# Reading a Minibinder Interface on a Pseudomonas TonB Family Protein

Near the middle of this binding site sits a tyrosine, at the end of a helix that runs into an arginine-rich stretch. Its ring gives a binder a flat, greasy surface, and its hydroxyl can hydrogen-bond. The target is an energy transducer TonB family protein from Pseudomonas, and the binder is a 68-residue minibinder. Every structure and outcome below is computed by a predictive model, not measured, so real binding may differ.

Target sequence: RRPPAARNGMSVEVMIEMLPDGTITNASVSRSSGDKPFDSSAVAAVRNVGRIPEMQQLPRATFDSLYRQRRIIFKPEDLSL

Starting binder sequence: MRPVEDFSPSELRVEIRAARPVARSIIRYVERRGLADTRKGRTLLAIARNFLRFAAELEREYRRQLAQ

Co-folded model of the target and the binder:
């Protein structure tokens, strides 16, 4: 069985910025996959989520230090149906 | 964001304990609402998996510091 690393390693890093209530205020590519259509689809997918209300479960200090700005790595299989 | 190496062991424990319930709540929401086969649901699941991966990274750093 082939390990997951045998895929070409395509991934995009998206910087997500949020408010404490989980509202996504910005999503941008911080590290391109090398494939602009995929990069764009990942940003669009994040913007389509709009808000992650579960952020409100975090202690405020944790949110401010680790979640206010988060880099999320997406691979093609994460976004395919 | 601070490098994870700069966090103390007690800070790492607090952050690890905070992240996992959030990720689980996102997954539960997607599953309960039957959203797993939608683009929004898959994106939320990917975000939750990233949060769990981050928690695992913090845990590895925690264990590394305790072994010193």
């Amino acid at each position: 069985r082939r390990p997951p690393a045998a895929r070409n390693g395509m991934s995009v890093e998206v910087m997500i910025e949020m408010l404490p209530d989980g509202t996504i205020t910005n999503a941008s590519v911080s590290r391109s996959s090398g494939d602009k259509p995929f990069d764009s689809s990942a940003v669009a997918a994040v913007r389509n989520v709009g808000r992650i209300p579960e952020m409100q479960q975090l202690p405020r200090a944790t949110f401010d230090s680790l979640y206010r700005q988060r880099r999320i790595i997406f691979k093609p299989e994460d976004l395919s149906l | 964001m601070r490098p994870v190496e700069d966090f103390s062991p007690s800070e790492l424990r607090v952050e690890i304990r905070a992240a996992r319930p959030v990720a689980r709540s996102i997954i539960r929401y997607v599953e309960r609402r039957g959203l797993a086969d939608t683009r929004k649901g898959r994106t939320l699941l990917a975000i939750a998996r990233n949060f769990l991966r981050f928690a695992a990274e913090l845990e590895r750093e925690y264990r590394r510091q305790l072994a010193q």

That tyrosine is the target's Y67. Around it lie the target's M55, L58, L66 and I72, with charged residues such as E54, R70 and D78 nearby. The starting binder meets this surface with a leading loop and two helices. F7 comes from the loop, E15, V22, S25 and I26 from helix 1, and R39 through F54 from helix 2. Each trial below changes the best design so far, called the parent.

## Trial 1: M1Q and V22L

This trial makes two substitutions, M1Q in the leading loop and V22L in helix 1. Together they are predicted to be beneficial, and both are carried forward. V22 touches the target's E54 and L58; L22 keeps those contacts and adds M55 and Y67. The larger apolar side chain probably fills this greasy pocket better. Q1 has only light contacts with Q69, R70 and R71, and the pair can't be separated.

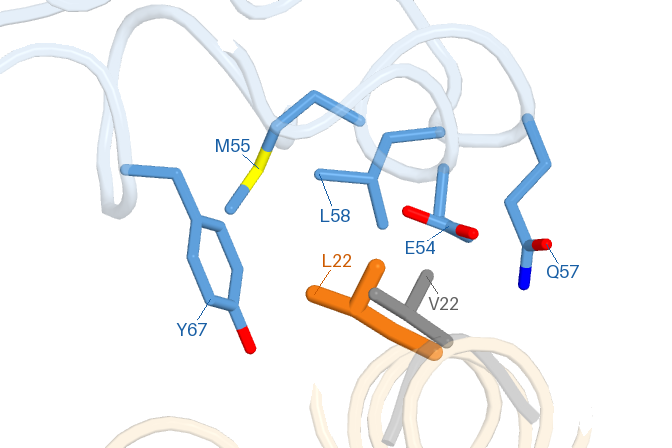
V22L, with the old side chain in gray, the new one in orange and the target's E54, M55, Q57, L58 and Y67 in blue. Dashes in these pictures mark polar contacts in a single prediction; the description keeps to bonds found in a majority of the models.

## Trial 2: V4I

The single substitution here is V4I, in the loop. Predicted binding is stronger, and I4 joins the parent. V4 has no steady contact with the target, while I4 lightly touches L66. The larger change is at the neighboring Q1, which now lies against the target's S65 and L66 and hydrogen-bonds to the backbone of Q69. Perhaps the bulkier I4 helps settle the loop, though its own contact is slim.

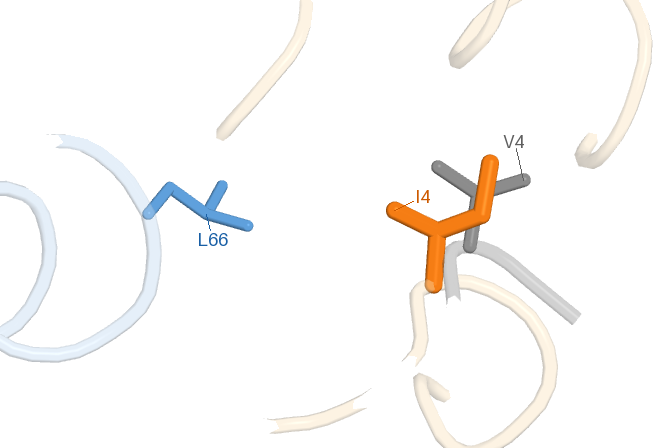
V4I beside the target's L66.

## Trial 3: N50R and F54R

Two helix 2 residues become arginine, N50R and F54R. The pair is predicted to be strongly deleterious, so the parent stays as it was. F54 lies against the target's L66, Y67 and R70; R54 loses that contact and brings a positive charge close to R70, which likely repels it. R50 still reaches I72 and I73 but gives up N50's hydrogen bond to the backbone of I73. Q1's contacts with S65, L66 and Q69 vanish too. A new salt bridge from the binder's E15 to R70 doesn't make up the loss.

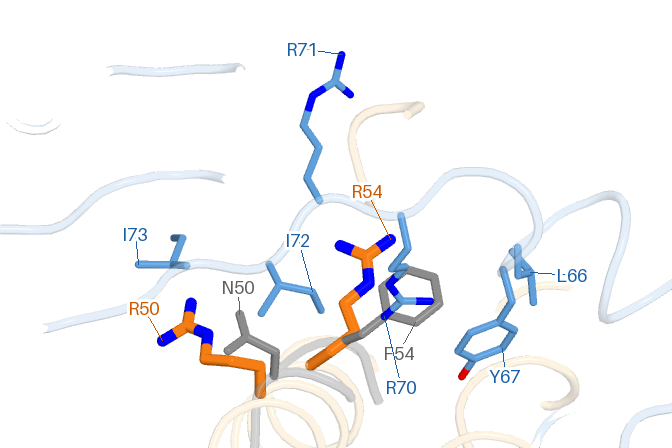
N50R and F54R near the target's L66, Y67, R70, R71, I72 and I73.

## Trial 4: F7T and T43L

F7T in the loop is combined with T43L in helix 2. The predicted loss is large, and neither substitution is kept. F7 rests on the target's L66, whereas T7 has no steady contact, plausibly because it is too small and polar to replace the ring. L43 keeps T43's contacts with A45, V49 and F74 and adds V46, so its contacts show no obvious fault. Still, the pair leaves its share of the loss unknown.

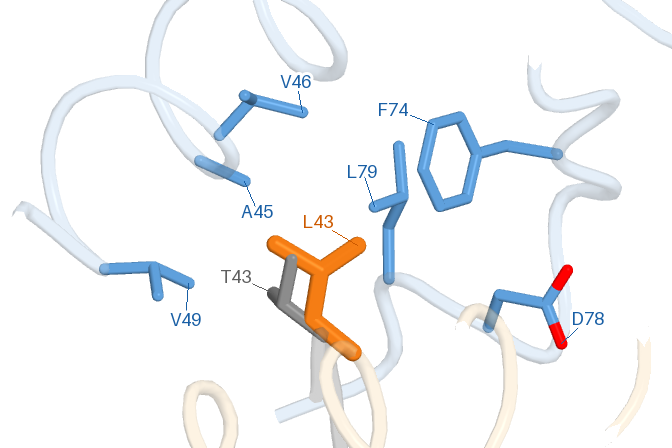
T43L facing the target's A45, V46, V49, F74, D78 and L79.

## Trial 5: I4M and F51N

I4M changes the loop and F51N the middle of helix 2. This design is predicted to bind more weakly, and the parent is unchanged. F51 spans the target's M55, Y67 and I72. N51 stays beside Y67, and even hydrogen-bonds to it, but loses M55 and I72. A small polar side chain probably can't replace an aromatic ring here. M4 also loses I4's light touch on L66, so the loss may be shared.

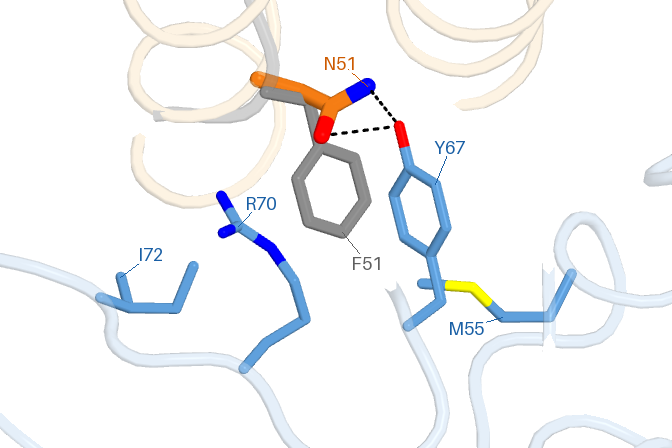
F51N near the target's M55, Y67, R70 and I72.

## Trial 6: I26L and F51E

I26L in helix 1 comes with F51E in helix 2. Together they are predicted to be strongly deleterious, and the parent stands. E51 forms a hydrogen bond to the target's Y67 and a salt bridge with R70, but it gives up M55 and I72. Those polar gains apparently don't repay the loss of apolar contact. L26 keeps I26's contact with E54 and loses the one with I52, a smaller change that may also contribute.

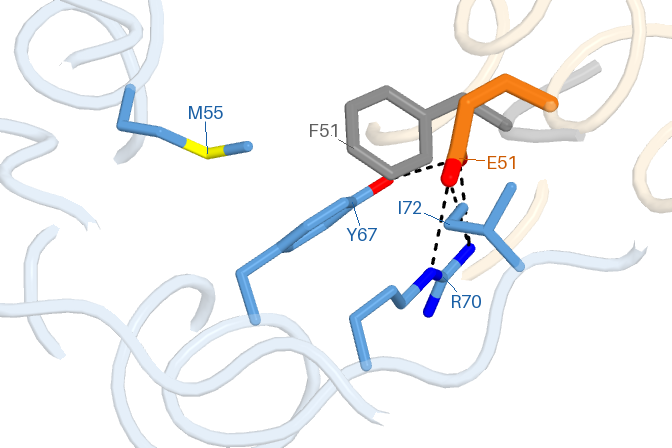
F51E near the target's M55, Y67, R70 and I72.

## Trial 7: P21F and L22G

Two neighbors in helix 1 change, P21F and L22G. A large predicted loss follows, and the parent is kept. L22 covers the target's E54, M55, L58 and Y67, while G22 only grazes L58, as expected when the side chain is removed. F21 lies against Q57 but loses the hydrogen bond that P21's backbone makes to it. The trial can't tell the two effects apart.

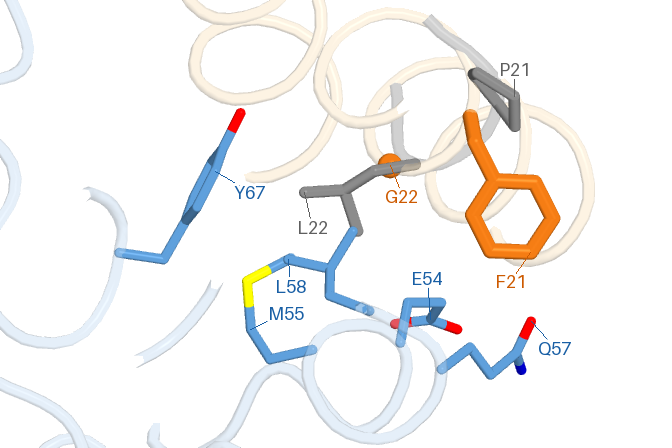
P21F and L22G around the target's E54, M55, Q57, L58 and Y67.

## Trial 8: I47V

I47V, in helix 2, is made alone. It is predicted to be neutral, and the parent keeps its isoleucine. I47 touches the target's I52 and I72; V47 holds on to I72 but loses I52. Valine is also apolar and only slightly smaller, which may be why the change is tolerated.

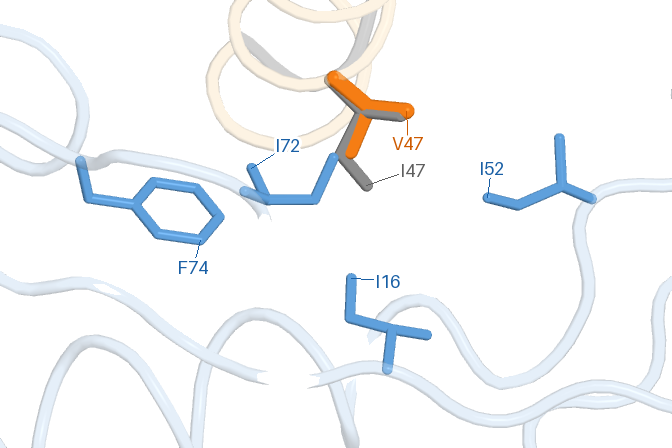
I47V among the target's I16, I52, I72 and F74.

## Trial 9: A19L and A46V

A19L in helix 1 is paired with A46V in helix 2. Predicted binding is far weaker, so both are dropped. The contacts don't explain why. L19 gains a firm contact with the target's Y67, and V46 keeps A46's contacts with F74 and D78. E15 does turn from T62 toward S65 and Y67, and Q1 loses S65, but these shifts seem modest beside the size of the loss.

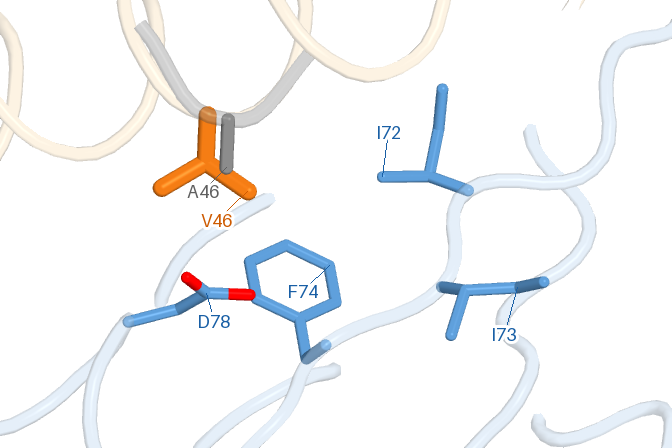
A46V beside the target's I72, I73, F74 and D78.

## Trial 10: A18L and Y29R

Both substitutions, A18L and Y29R, fall in helix 1. The pair is predicted to be beneficial, and both join the parent. A18 only grazes the target's L58 and T62, while L18 sits firmly against P59 and T62. Y29 has a faint contact with E54; R29 reaches P53 and forms a salt bridge with E54, a natural match of opposite charges. In the loop, Q1 adds hydrogen bonds to the backbones of Y67 and R68. The credit belongs to the pair.

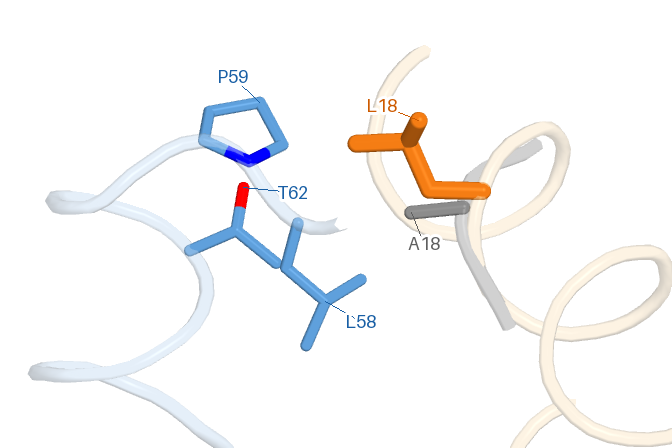
A18L against the target's L58, P59 and T62.

## Trial 11: E15Q and K40Y

E15Q in helix 1 comes with K40Y in helix 2. The predicted effect is neutral, and the parent does not change. Q15 keeps E15's hydrogen bond to the target's T62 and its contact with L66, so the negative charge appears unnecessary here. Y40 stays against V49 but leaves N48.

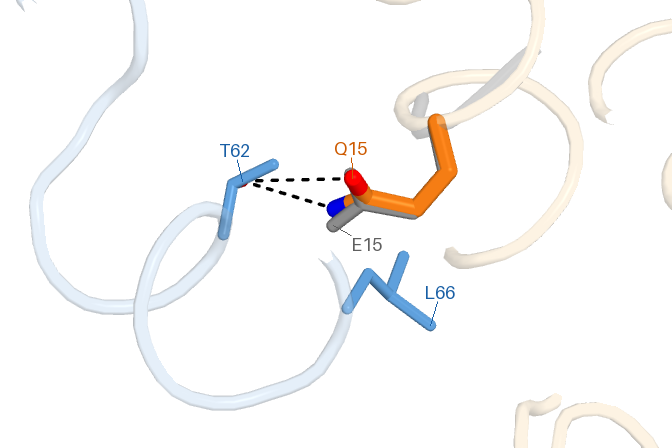
E15Q beside the target's T62 and L66.

## Trial 12: A19H and R39L

This trial joins A19H in helix 1 with R39L in helix 2. It is predicted to bind more weakly than the parent, which stays in place. H19 gains a hydrogen bond and closer contact with the target's Y67, and L39 settles against A45 and L79. The binder's F54, however, loses its contact with Y67. That may matter, but the contacts give no clear cause.

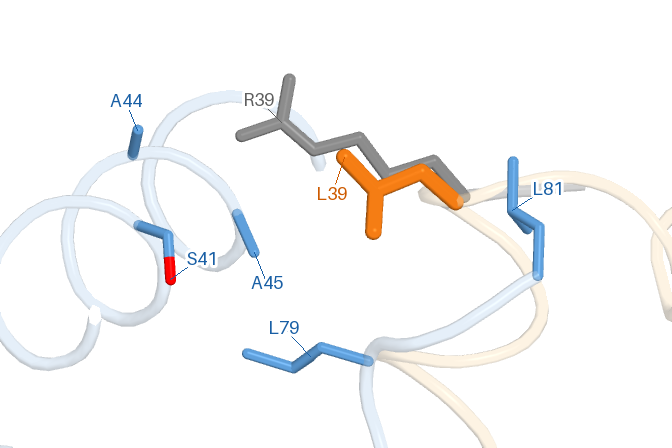
R39L near the target's S41, A44, A45, L79 and L81.

## Trial 13: A19M and F54P

A19M in helix 1 is combined with F54P in helix 2. The pair is predicted to be strongly deleterious and is not carried forward. P54 has no steady contact with the target, so F54's hold on L66, Y67 and R70 is gone. Losing that aromatic surface is the likeliest problem. M19 makes only light contacts with Y67 and R70, and Q1 again loses S65 and L66.

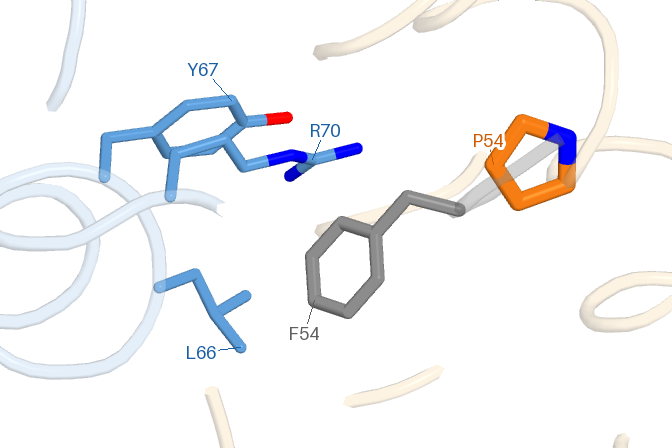
F54P near the target's L66, Y67 and R70.

## Trial 14: R39A and L44F

Helix 2 takes both substitutions, R39A and L44F. They are predicted to be neutral together, and the parent remains. R39 only lightly touches the target's S41, A45 and L81, so trimming it to alanine removes little. F44 keeps L44's contact with V49 and adds I52, while F51 loses Y67 and I72. A gain and a loss could be offsetting each other.

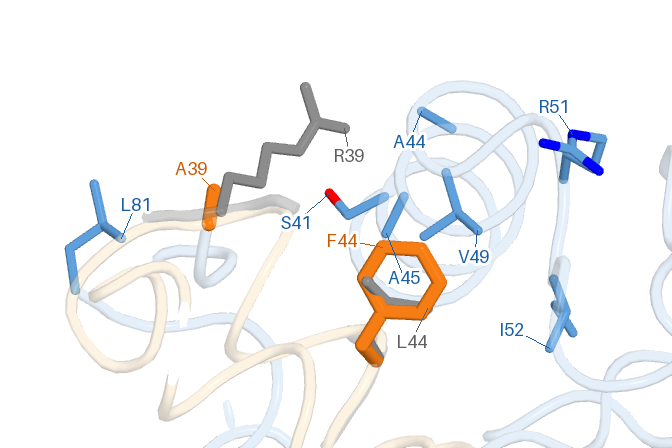
R39A and L44F near the target's S41, A44, A45, V49, R51, I52 and L81.

## Trial 15: E15G and F51K

E15G in helix 1 is paired with F51K in helix 2. The predicted loss is large, and the parent holds. K51 still lies along the target's M55 and Y67 but loses R70 and I72; a charged chain is probably a poor substitute for the ring. G15 also gives up E15's hydrogen bond to T62, so both changes may contribute.

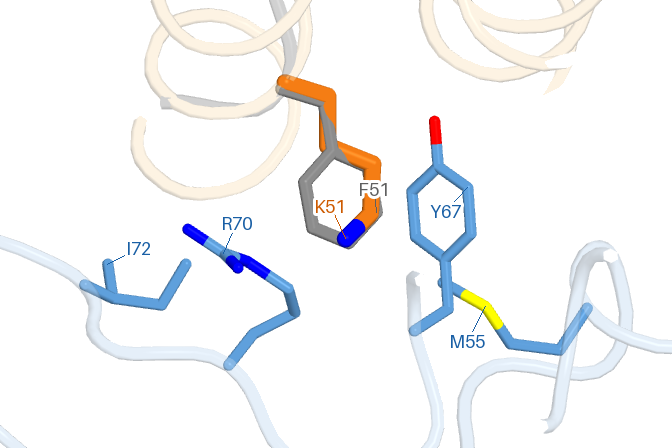
F51K near the target's M55, Y67, R70 and I72.

## Trial 16: E15Q and K40Q

E15Q appears again, now with K40Q in helix 2. The result is predicted to be neutral, with no change of parent. Q15 once more keeps the contacts with the target's T62 and L66. Q40 stays on V49 and loses N48, which suggests that a positive charge isn't essential at position 40.

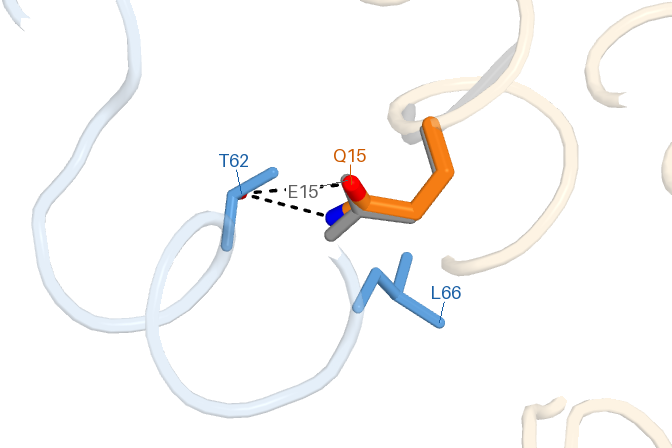
E15Q, here made alongside K40Q, with the target's T62 and L66.

## Trial 17: L18R and S25E

L18R and S25E both change helix 1. Predicted binding is about level with the parent, which is retained. R18 keeps the target's P59 and T62, adds L58 and hydrogen-bonds to T62, so its long side chain seems able to stand in for leucine. E25 loses S25's hydrogen bond to Q57, keeping only light contact there and with E54.

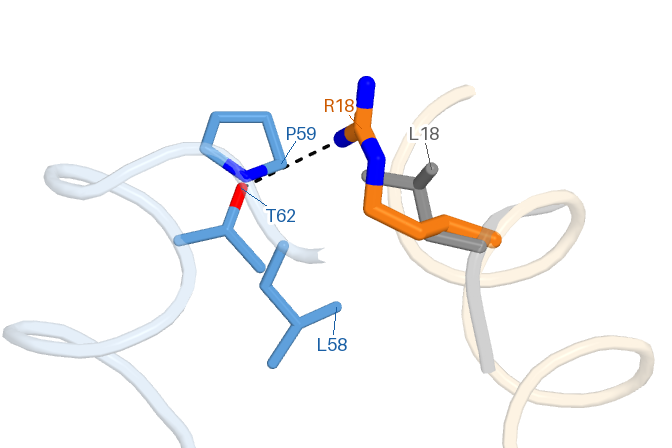
L18R against the target's L58, P59 and T62.

## The best design

The best design is the one from Trial 10. It carries M1Q, V4I, A18L, V22L and Y29R, and is predicted to bind far more tightly than the start.

Final binder sequence: QRPIEDFSPSELRVEIRLARPLARSIIRRVERRGLADTRKGRTLLAIARNFLRFAAELEREYRRQLAQ

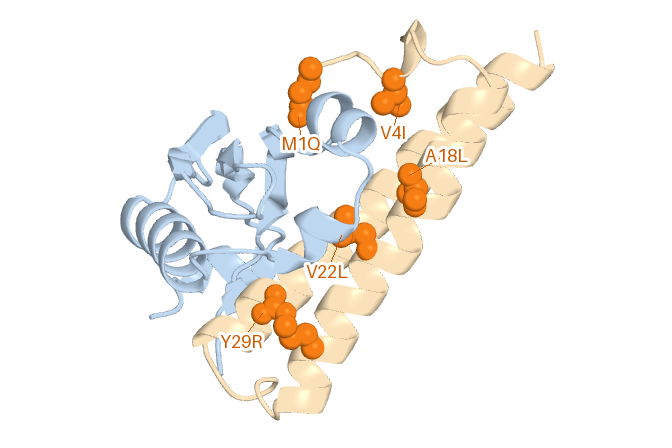
The whole final complex, with the target in pale blue, the binder in pale orange and the side chains that differ from the start as orange spheres.

## What this target wants from a binder

The predictions favor an aromatic, apolar center on helix 2. At position 51, asparagine, glutamate and lysine all accompany losses, even when they gain or keep polar or partial contacts, so phenylalanine looks best against M55, Y67, R70 and I72. Position 54 also favors phenylalanine: arginine and proline both come with large losses. Each of these trials had a second substitution, so the evidence is strong but not isolated. Position 47 needs an apolar side chain, and valine, tested alone, serves about as well as isoleucine.

On helix 1, position 22 favors a leucine that fills the space by M55, L58 and Y67; glycine there came with a large loss. Position 18 suits a longer side chain, either leucine or arginine, by P59 and T62. Arginine at 29 is a sensible partner for E54, though it was tried only alongside A18L. Position 15 should keep a hydrogen bond to T62, which glutamate and glutamine both do.

In the loop, isoleucine at position 4 is favored by a trial of its own, and Q1 offers useful polar contacts along S65 to Q69. F7 is best kept on L66, though its replacement was never tested alone.

Positions 39, 40 and 44 look more forgiving: alanine at 39, tyrosine or glutamine at 40 and phenylalanine at 44 all appear in neutral trials. Position 19 calls for caution, since leucine, histidine and methionine each appear in a losing pair. Above all, avoid trading the central aromatic rings for polar or charged groups, and avoid placing positive charge beside R70.